Fitting a minibinder to a phosphopantetheine attachment site

A phenylalanine stands at one end of a helix on our target, a phosphopantetheine attachment site from Eubacteriales. Beyond its ring lies a strip of nonpolar side chains edged with serines and glutamates.

The target sequence: MNELIEILSDLHPEVDFTTEKGLVTGGILDSFDIVSLISEINEEFDVTIGAAELTPENFDSAETIYALIKAKLDDED

The starting minibinder, 79 residues long: SLRRILNTLYGIIHILENGPTLRQIEEAFPNLVRAAREFKDAVRALEGFATPEDRRLMTQIRRAIARAADLIVEKAASN

Here is the predicted structure of the unmutated complex.
Amino acid sequence: MNELIEILSDLHPEVDFTTEKGLVTGGILDSFDIVSLISEINEEFDVTIGAAELTPENFDSAETIYALIKAKLDDED
Amino acid sequence: SLRRILNTLYGIIHILENGPTLRQIEEAFPNLVRAAREFKDAVRALEGFATPEDRRLMTQIRRAIARAADLIVEKAASN
């Protein structure tokens, strides 16, 4: 979790990702941000997030992003 | 190089704008993510030494990544 918050904070240091919601639906993360985030997550956590997982439900908070990462870790290992 | 990364992104965009197959849409996203990783690495390698042309290419690459992502989402929703 702390690693995920660091990745998010590198994109937007002004945002408190521990509490912020609506990252996608509220327009905090744009399309470049999402791709950059996925690139960093795939490398840091050794997972493969695909286009099918690009939903506001999955990316609107740090908690749901982390849940997606854990689901990918369980599926691949 | 930045130029190679930009050319890769323009290729992805071209495919997506010209009637992509479902397989092409599915392959575009991993290619986009890999290009974004290569961009991050290239920017880190140029830290402190980027020329004005490098900075212009960086801007174009960021825009191209965003455009490709938007197209992938749009085309996936349409199919």
């Amino acid at each position: 979790m702390n690693e995920l918050i660091e990745i998010l904070s590198d994109l937007h240091p002004e945002v408190d990702f521990t509490t912020e919601k609506g990252l996608v639906t509220g327009g905090i993360l744009d399309s470049f941000d999402i791709v950059s985030l996925i690139s960093e997550i795939n490398e840091e956590f050794d997972v493969t997030i695909g286009a099918a997982e690009l939903t506001p439900e999955n990316f609107d908070s740090a908690e749901t992003i982390y849940a997606l990462i854990k689901a990918k870790l369980d599926d691949e290992d | 190089s930045l130029r190679r990364i930009l050319n890769t992104l323009y290729g992805i965009i071209h495919i997506l704008e010209n009637g992509p197959t479902l397989r092409q849409i599915e392959e575009a996203f991993p290619n986009l993510v890999r290009a974004a990783r290569e961009f991050k690495d290239a920017v880190r390698a140029l830290e402190g030494f980027a020329t004005p042309e490098d900075r212009r290419l960086m801007t174009q690459i960021r825009r191209a990544i965003a455009r490709a992502a938007d197209l992938i989402v749009e085309k996936a929703a349409s199919n």

That ring is the target's Phe32, and the binder's second and third helices lie against it and the neighboring strip. Each candidate mutates the current lead, the best binder so far, and is compared with it. All structures and outcomes here come from computational prediction, not from laboratory measurement.

The first candidate combines E27R and A69Y. Binder Glu27 has no lasting target contact, while Ala69 grazes the target's Ser31 and Val35. The pair is predicted to be harmless, and the starting design stays. The tyrosine rests against target Ser31, Ile34 and Val35, but the added contact brings no evident gain.

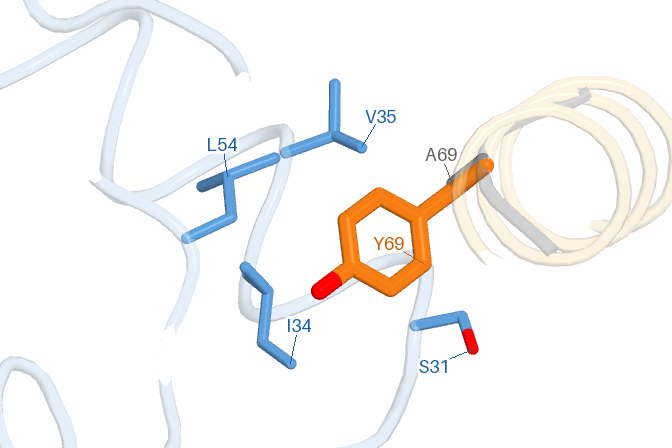
A69Y is shown with the old side chain gray, the new one orange, and target Ser31, Ile34, Val35 and Leu54 blue. Throughout, dashed lines are the polar contacts of just the one model drawn; the text follows the consensus of the predictions, so the two can differ.

A69Y returns alongside M58R and A76Y, both at third-helix positions with no regular target partner. This combination is predicted to be helpful and becomes the current lead. Binder Tyr69 now also reaches target Leu54, Tyr76 covers target Ala51 and Ala52, and Arg58 stays clear. Wider nonpolar coverage may explain the gain, though no mutation is isolated.

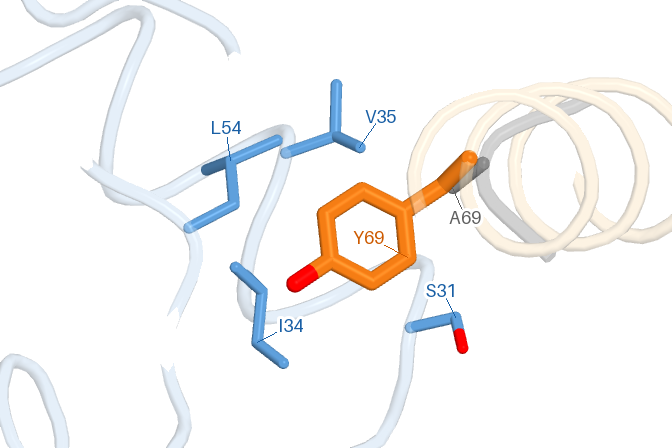
A69Y appears beside target Ser31, Ile34, Val35 and Leu54.

R62L replaces a third-helix arginine that leans on target Phe32. The swap is predicted to be harmful and is dropped. Leucine still meets the ring, so the contacts alone do not explain the loss. Perhaps a longer side chain with a flat end fits better.

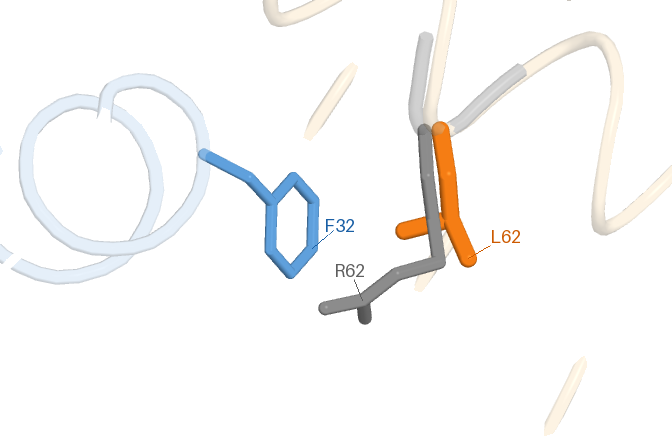
R62L is drawn with target Phe32.

Next come A36E, R62V and D70S. Binder Ala36 brushes target Val35, Arg62 lies against target Phe32, and Asp70 hydrogen-bonds to target Ser31. Together they are predicted to be very harmful. No reliable binding arrangement emerges, so new contacts are unknown. A charge beside nonpolar Val35 is one plausible problem.

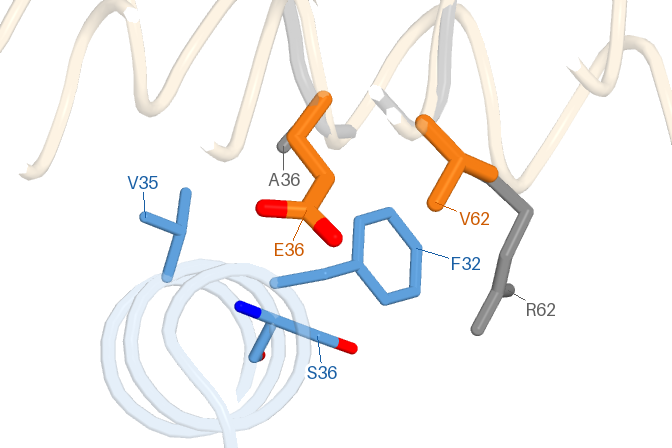
A36E and R62V are overlaid on the current lead's pose near target Phe32, Val35 and Ser36.

I65V, A66L and Y76R all alter the third helix. Binder Ile65 sits against target Phe32 and Val35, Ala66 skims target Ser31 and Phe32, and Tyr76 covers target Ala51 and Ala52. The predicted effect is strongly harmful. Valine keeps the same partners, leucine presses closer, and arginine loses Ala52. Crowding at position 66 or the missing aromatic ring could be responsible.

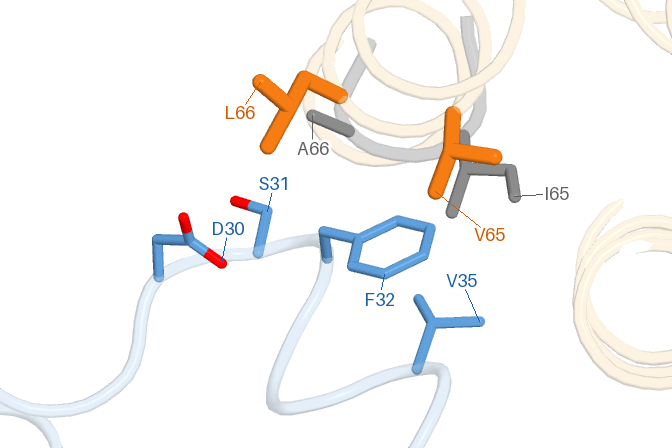
I65V and A66L appear with target Asp30, Ser31, Phe32 and Val35.

R62Y revisits the arginine resting on target Phe32. It is predicted to be harmless, and the current lead keeps arginine. Tyrosine retains the ring contact and adds a hydrogen bond to target Asp30. Like arginine, it offers reach, a flat face and a polar tip, which may be what leucine lacks.

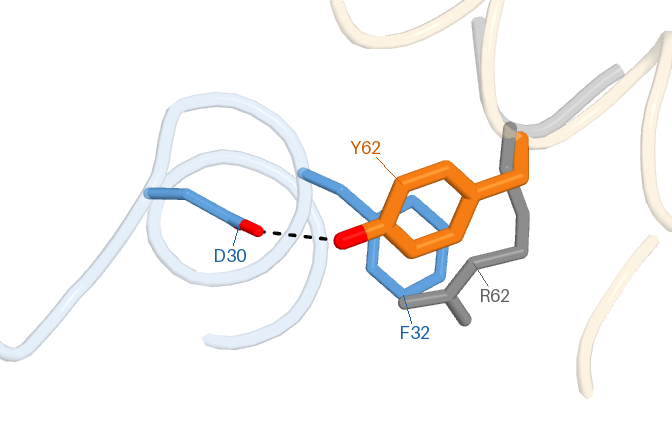
R62Y sits beside target Asp30 and Phe32.

Another candidate pairs F29Y with D70T. Binder Phe29, on the second helix, nestles against target Ile38, Gly50, Ala51 and Leu54, while Asp70 bonds to target Ser31. This pairing is predicted to be harmful. Tyrosine gains a hydrogen bond to the target's Ile49 backbone but leaves Ile38, and threonine loses the Ser31 bond. Either loss could outweigh the new bond.

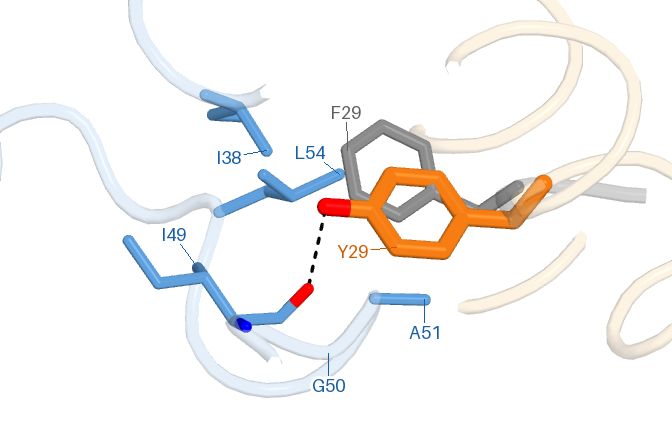
F29Y is shown among target Ile38, Ile49, Gly50, Ala51 and Leu54.

V33D changes a second-helix valine that touches target Ile38 and Ser39. The mutation is predicted to be harmful. Aspartate hydrogen-bonds to Ser39 but gives up Ile38, and packing also slips between binder Phe29 and target Ala51, and between binder Lys40 and target Glu40. A carboxylate probably suits this partly nonpolar spot on an acidic target poorly.

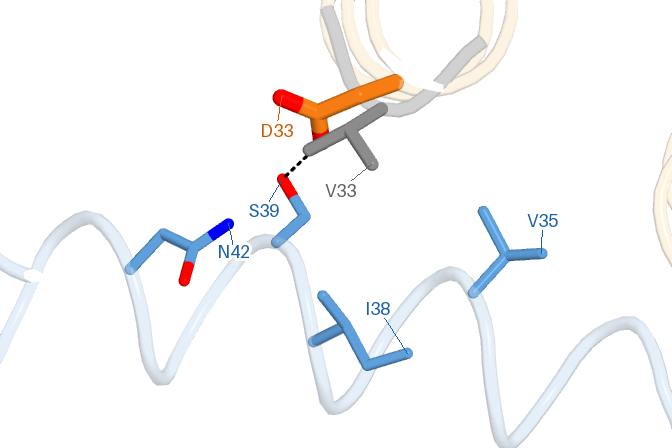
V33D is drawn with target Val35, Ile38, Ser39 and Asn42.

F29D, L32I and R37I arrive together on the second helix. Binder Phe29 occupies the patch around target Leu54, Leu32 meets target Val35, and Arg37 forms a salt bridge, here with target Glu40. The set is predicted to be severely harmful, and the binder cannot be placed with confidence. Putting a charge on the nonpolar patch is a likely cause, though the other mutations may contribute.

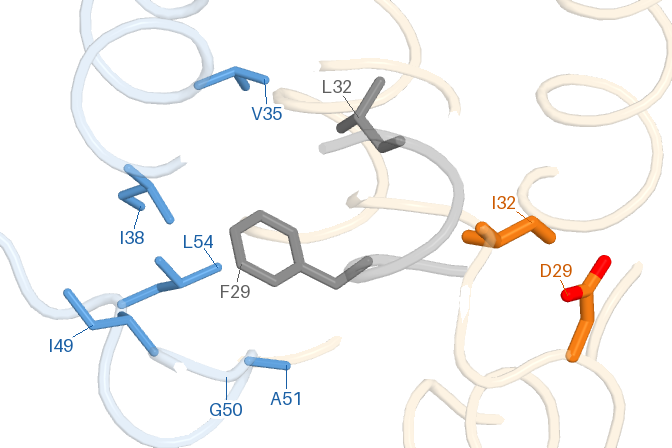
F29D and L32I are overlaid on the current lead's pose by target Val35, Ile38, Ala51 and Leu54.

F49H changes a loop residue with no consistent target contact, and Y69G removes the ring spanning target Ser31, Ile34, Val35 and Leu54. The two are predicted to be harmless, leaving the current lead in place. Glycine only skirts Ser31 and Val35. Unless histidine compensates, binder Tyr69 seems to matter less than its contacts suggest.

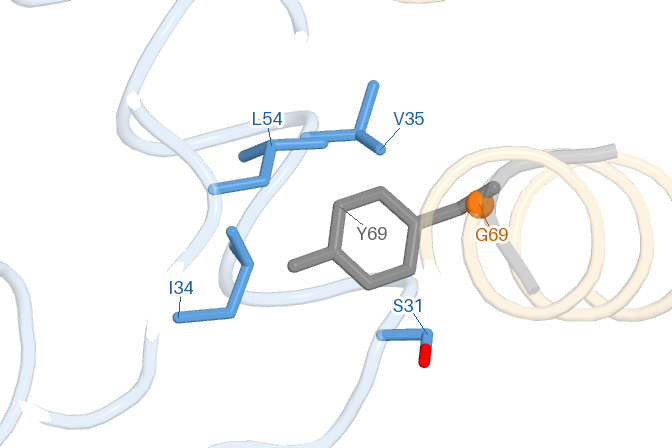
Y69G appears opposite target Ser31, Ile34, Val35 and Leu54.

K40L replaces the lysine salt-bridged to target Glu40, while I72M alters a residue lightly touching target Ala51 and Leu54. This candidate is also predicted to be harmless and is not adopted. Leucine settles against target Ser36, and methionine just reaches Leu54. The bridge may be dispensable, or the new packing may offset its loss.

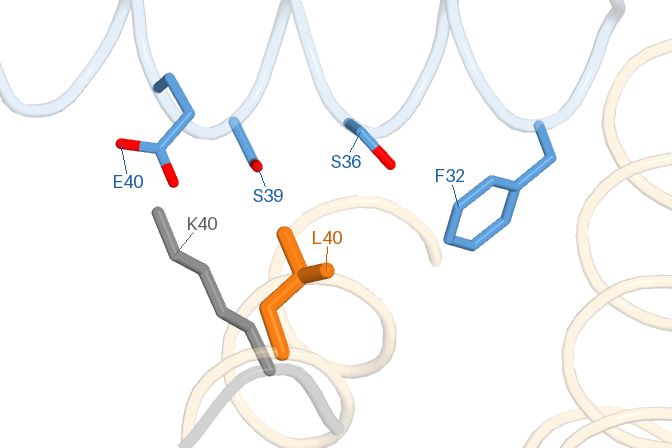
K40L is shown with target Phe32, Ser36, Ser39 and Glu40.

F29L and P30K change neighbors: the phenylalanine on target Ile38, Gly50, Ala51 and Leu54, and a proline without a stable target partner. They are predicted to be helpful, and both enter the current lead. Leucine keeps all but Ile38, lysine makes no lasting contact, and binder Glu26 now rests on target Ala51 and hydrogen-bonds to its backbone. A smaller side chain or the removal of proline may let this end of the helix settle differently.

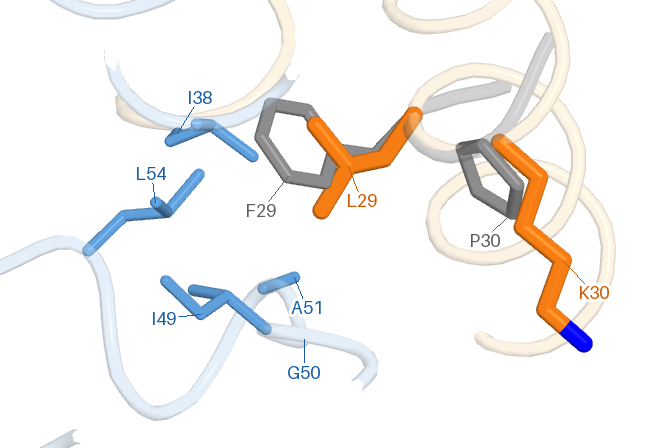
F29L and P30K are drawn with target Ile38, Ile49, Gly50, Ala51 and Leu54.

The next candidate carries F39V, K40E and Y69N. Binder Phe39 touches target Phe32, Lys40 pairs with target Glu40, and Tyr69 spans the nonpolar strip. These are predicted to be highly harmful. Valine loses Phe32, asparagine retains only target Ser31, and binder Arg37 no longer lies against target Glu43. The new glutamate sits near the target's Glu40, so repulsion probably compounds the lost packing.

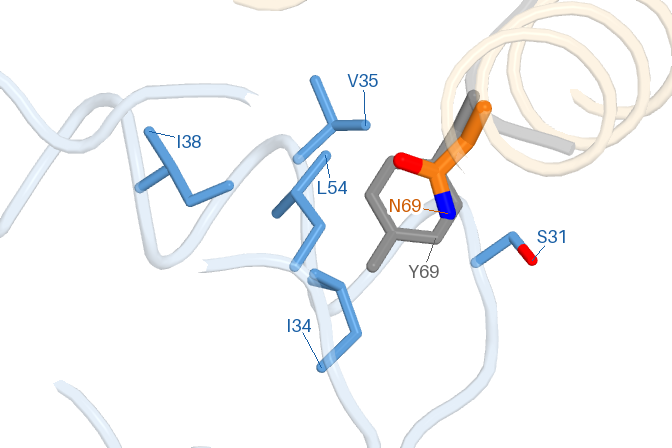
Y69N appears with target Ser31, Ile34, Val35, Ile38 and Leu54.

E26D, F39Y and A66L follow. Binder Glu26 holds target Ala51, Phe39 meets target Phe32, and Ala66 lies just within reach of target Ser31 and Phe32. Again the predicted result is very harmful. Aspartate keeps the backbone bond without the packing, tyrosine stays on Phe32, and leucine presses on Ser31 and Phe32. Binder Arg37 also loses its packing against target Glu43. A66L is shared with an earlier large setback, which suggests crowding without proving it.

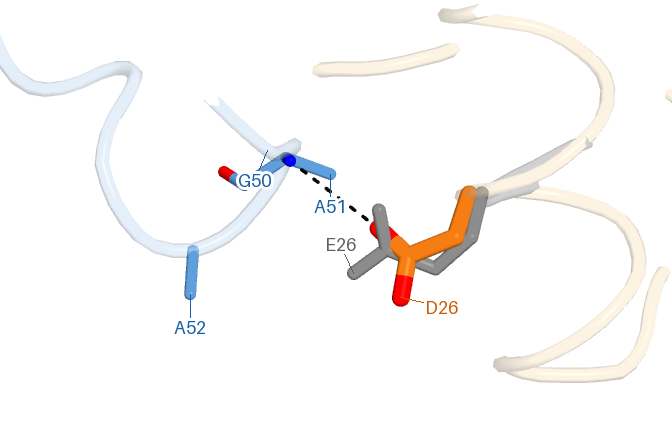
E26D is shown beside target Gly50, Ala51 and Ala52.

N79Q lengthens the binder's terminal loop residue, which has no persistent contact with the target. It is predicted to be helpful and joins the current lead. Glutamine finds no steady partner either, so the contacts leave this gain unexplained.

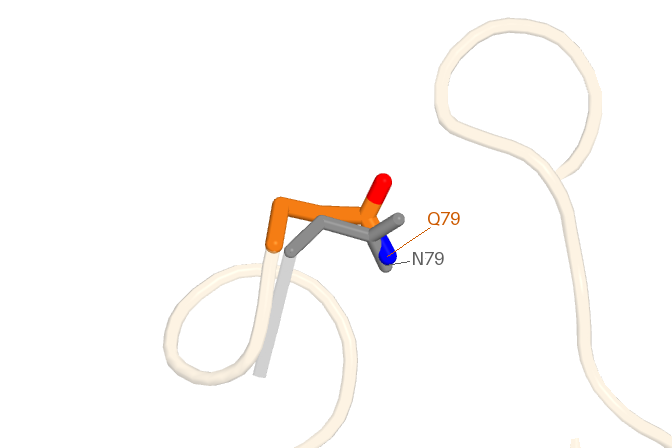
N79Q is shown with no target residue near enough to draw.

R37K, I72V and V73M make up another candidate. Binder Arg37 now bonds to the target's Ser39 backbone and forms a salt bridge with its Glu43, Ile72 grazes target Ala51 and Leu54, and Val73 rests on that same leucine. The combination is predicted to be harmful. Lysine scarcely reaches arginine's partners, valine falls out of contact, and methionine keeps Leu54, while binder Glu26 loses its packing on Ala51. The missing arginine bonds are a plausible cause.

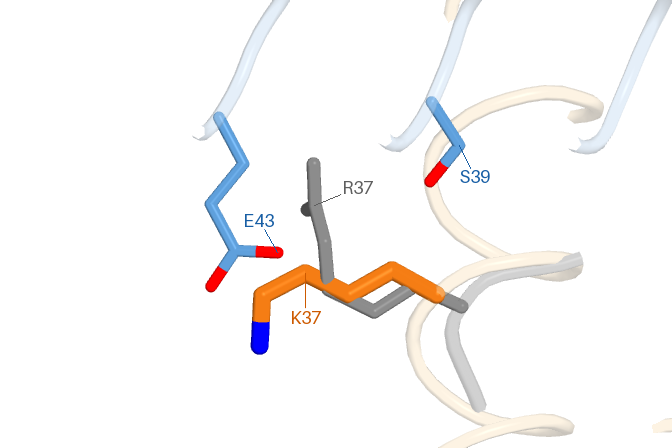
R37K is drawn with target Ser39 and Glu43.

The best design overall carries F29L, P30K, M58R, A69Y, A76Y and N79Q. Its interface is confidently modelled and predicted to be far better than the starting one.

Its sequence: SLRRILNTLYGIIHILENGPTLRQIEEALKNLVRAAREFKDAVRALEGFATPEDRRLRTQIRRAIARAYDLIVEKYASQ

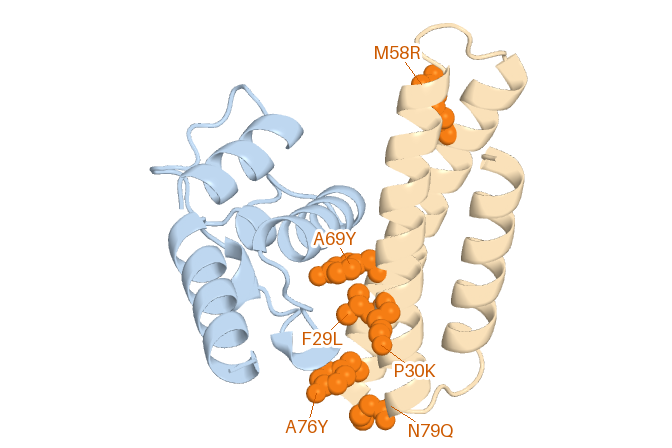
The final complex has the target in pale blue, the binder in pale orange, and side chains that differ from the start as orange spheres.

Against this target, the predictions favor a nonpolar center with polar bonds at its edges. Binder Phe39, Ile65 and a long, flat-ended arginine or tyrosine at 62 surround target Phe32. Binder Leu32 and Val33 cover target Val35 and Ile38, while Leu29, Val73 and Tyr76 occupy the patch around target Ala51 and Leu54. At the edges, the favored design keeps Glu26 for the target's Ala51 backbone, Arg37 for its Ser39 and Glu43, and Asp70 for its Ser31. Binder Tyr69 and the Lys40 salt bridge appear more negotiable.

The predictions argue directly against aspartate at binder position 33 and leucine at 62. More tentatively, since those mutations come in groups, they discourage acidic side chains at 29, 36 and 40, extra bulk at 66, loss of the rings at 39 and 76, and shorter side chains at 26, 37 and 70.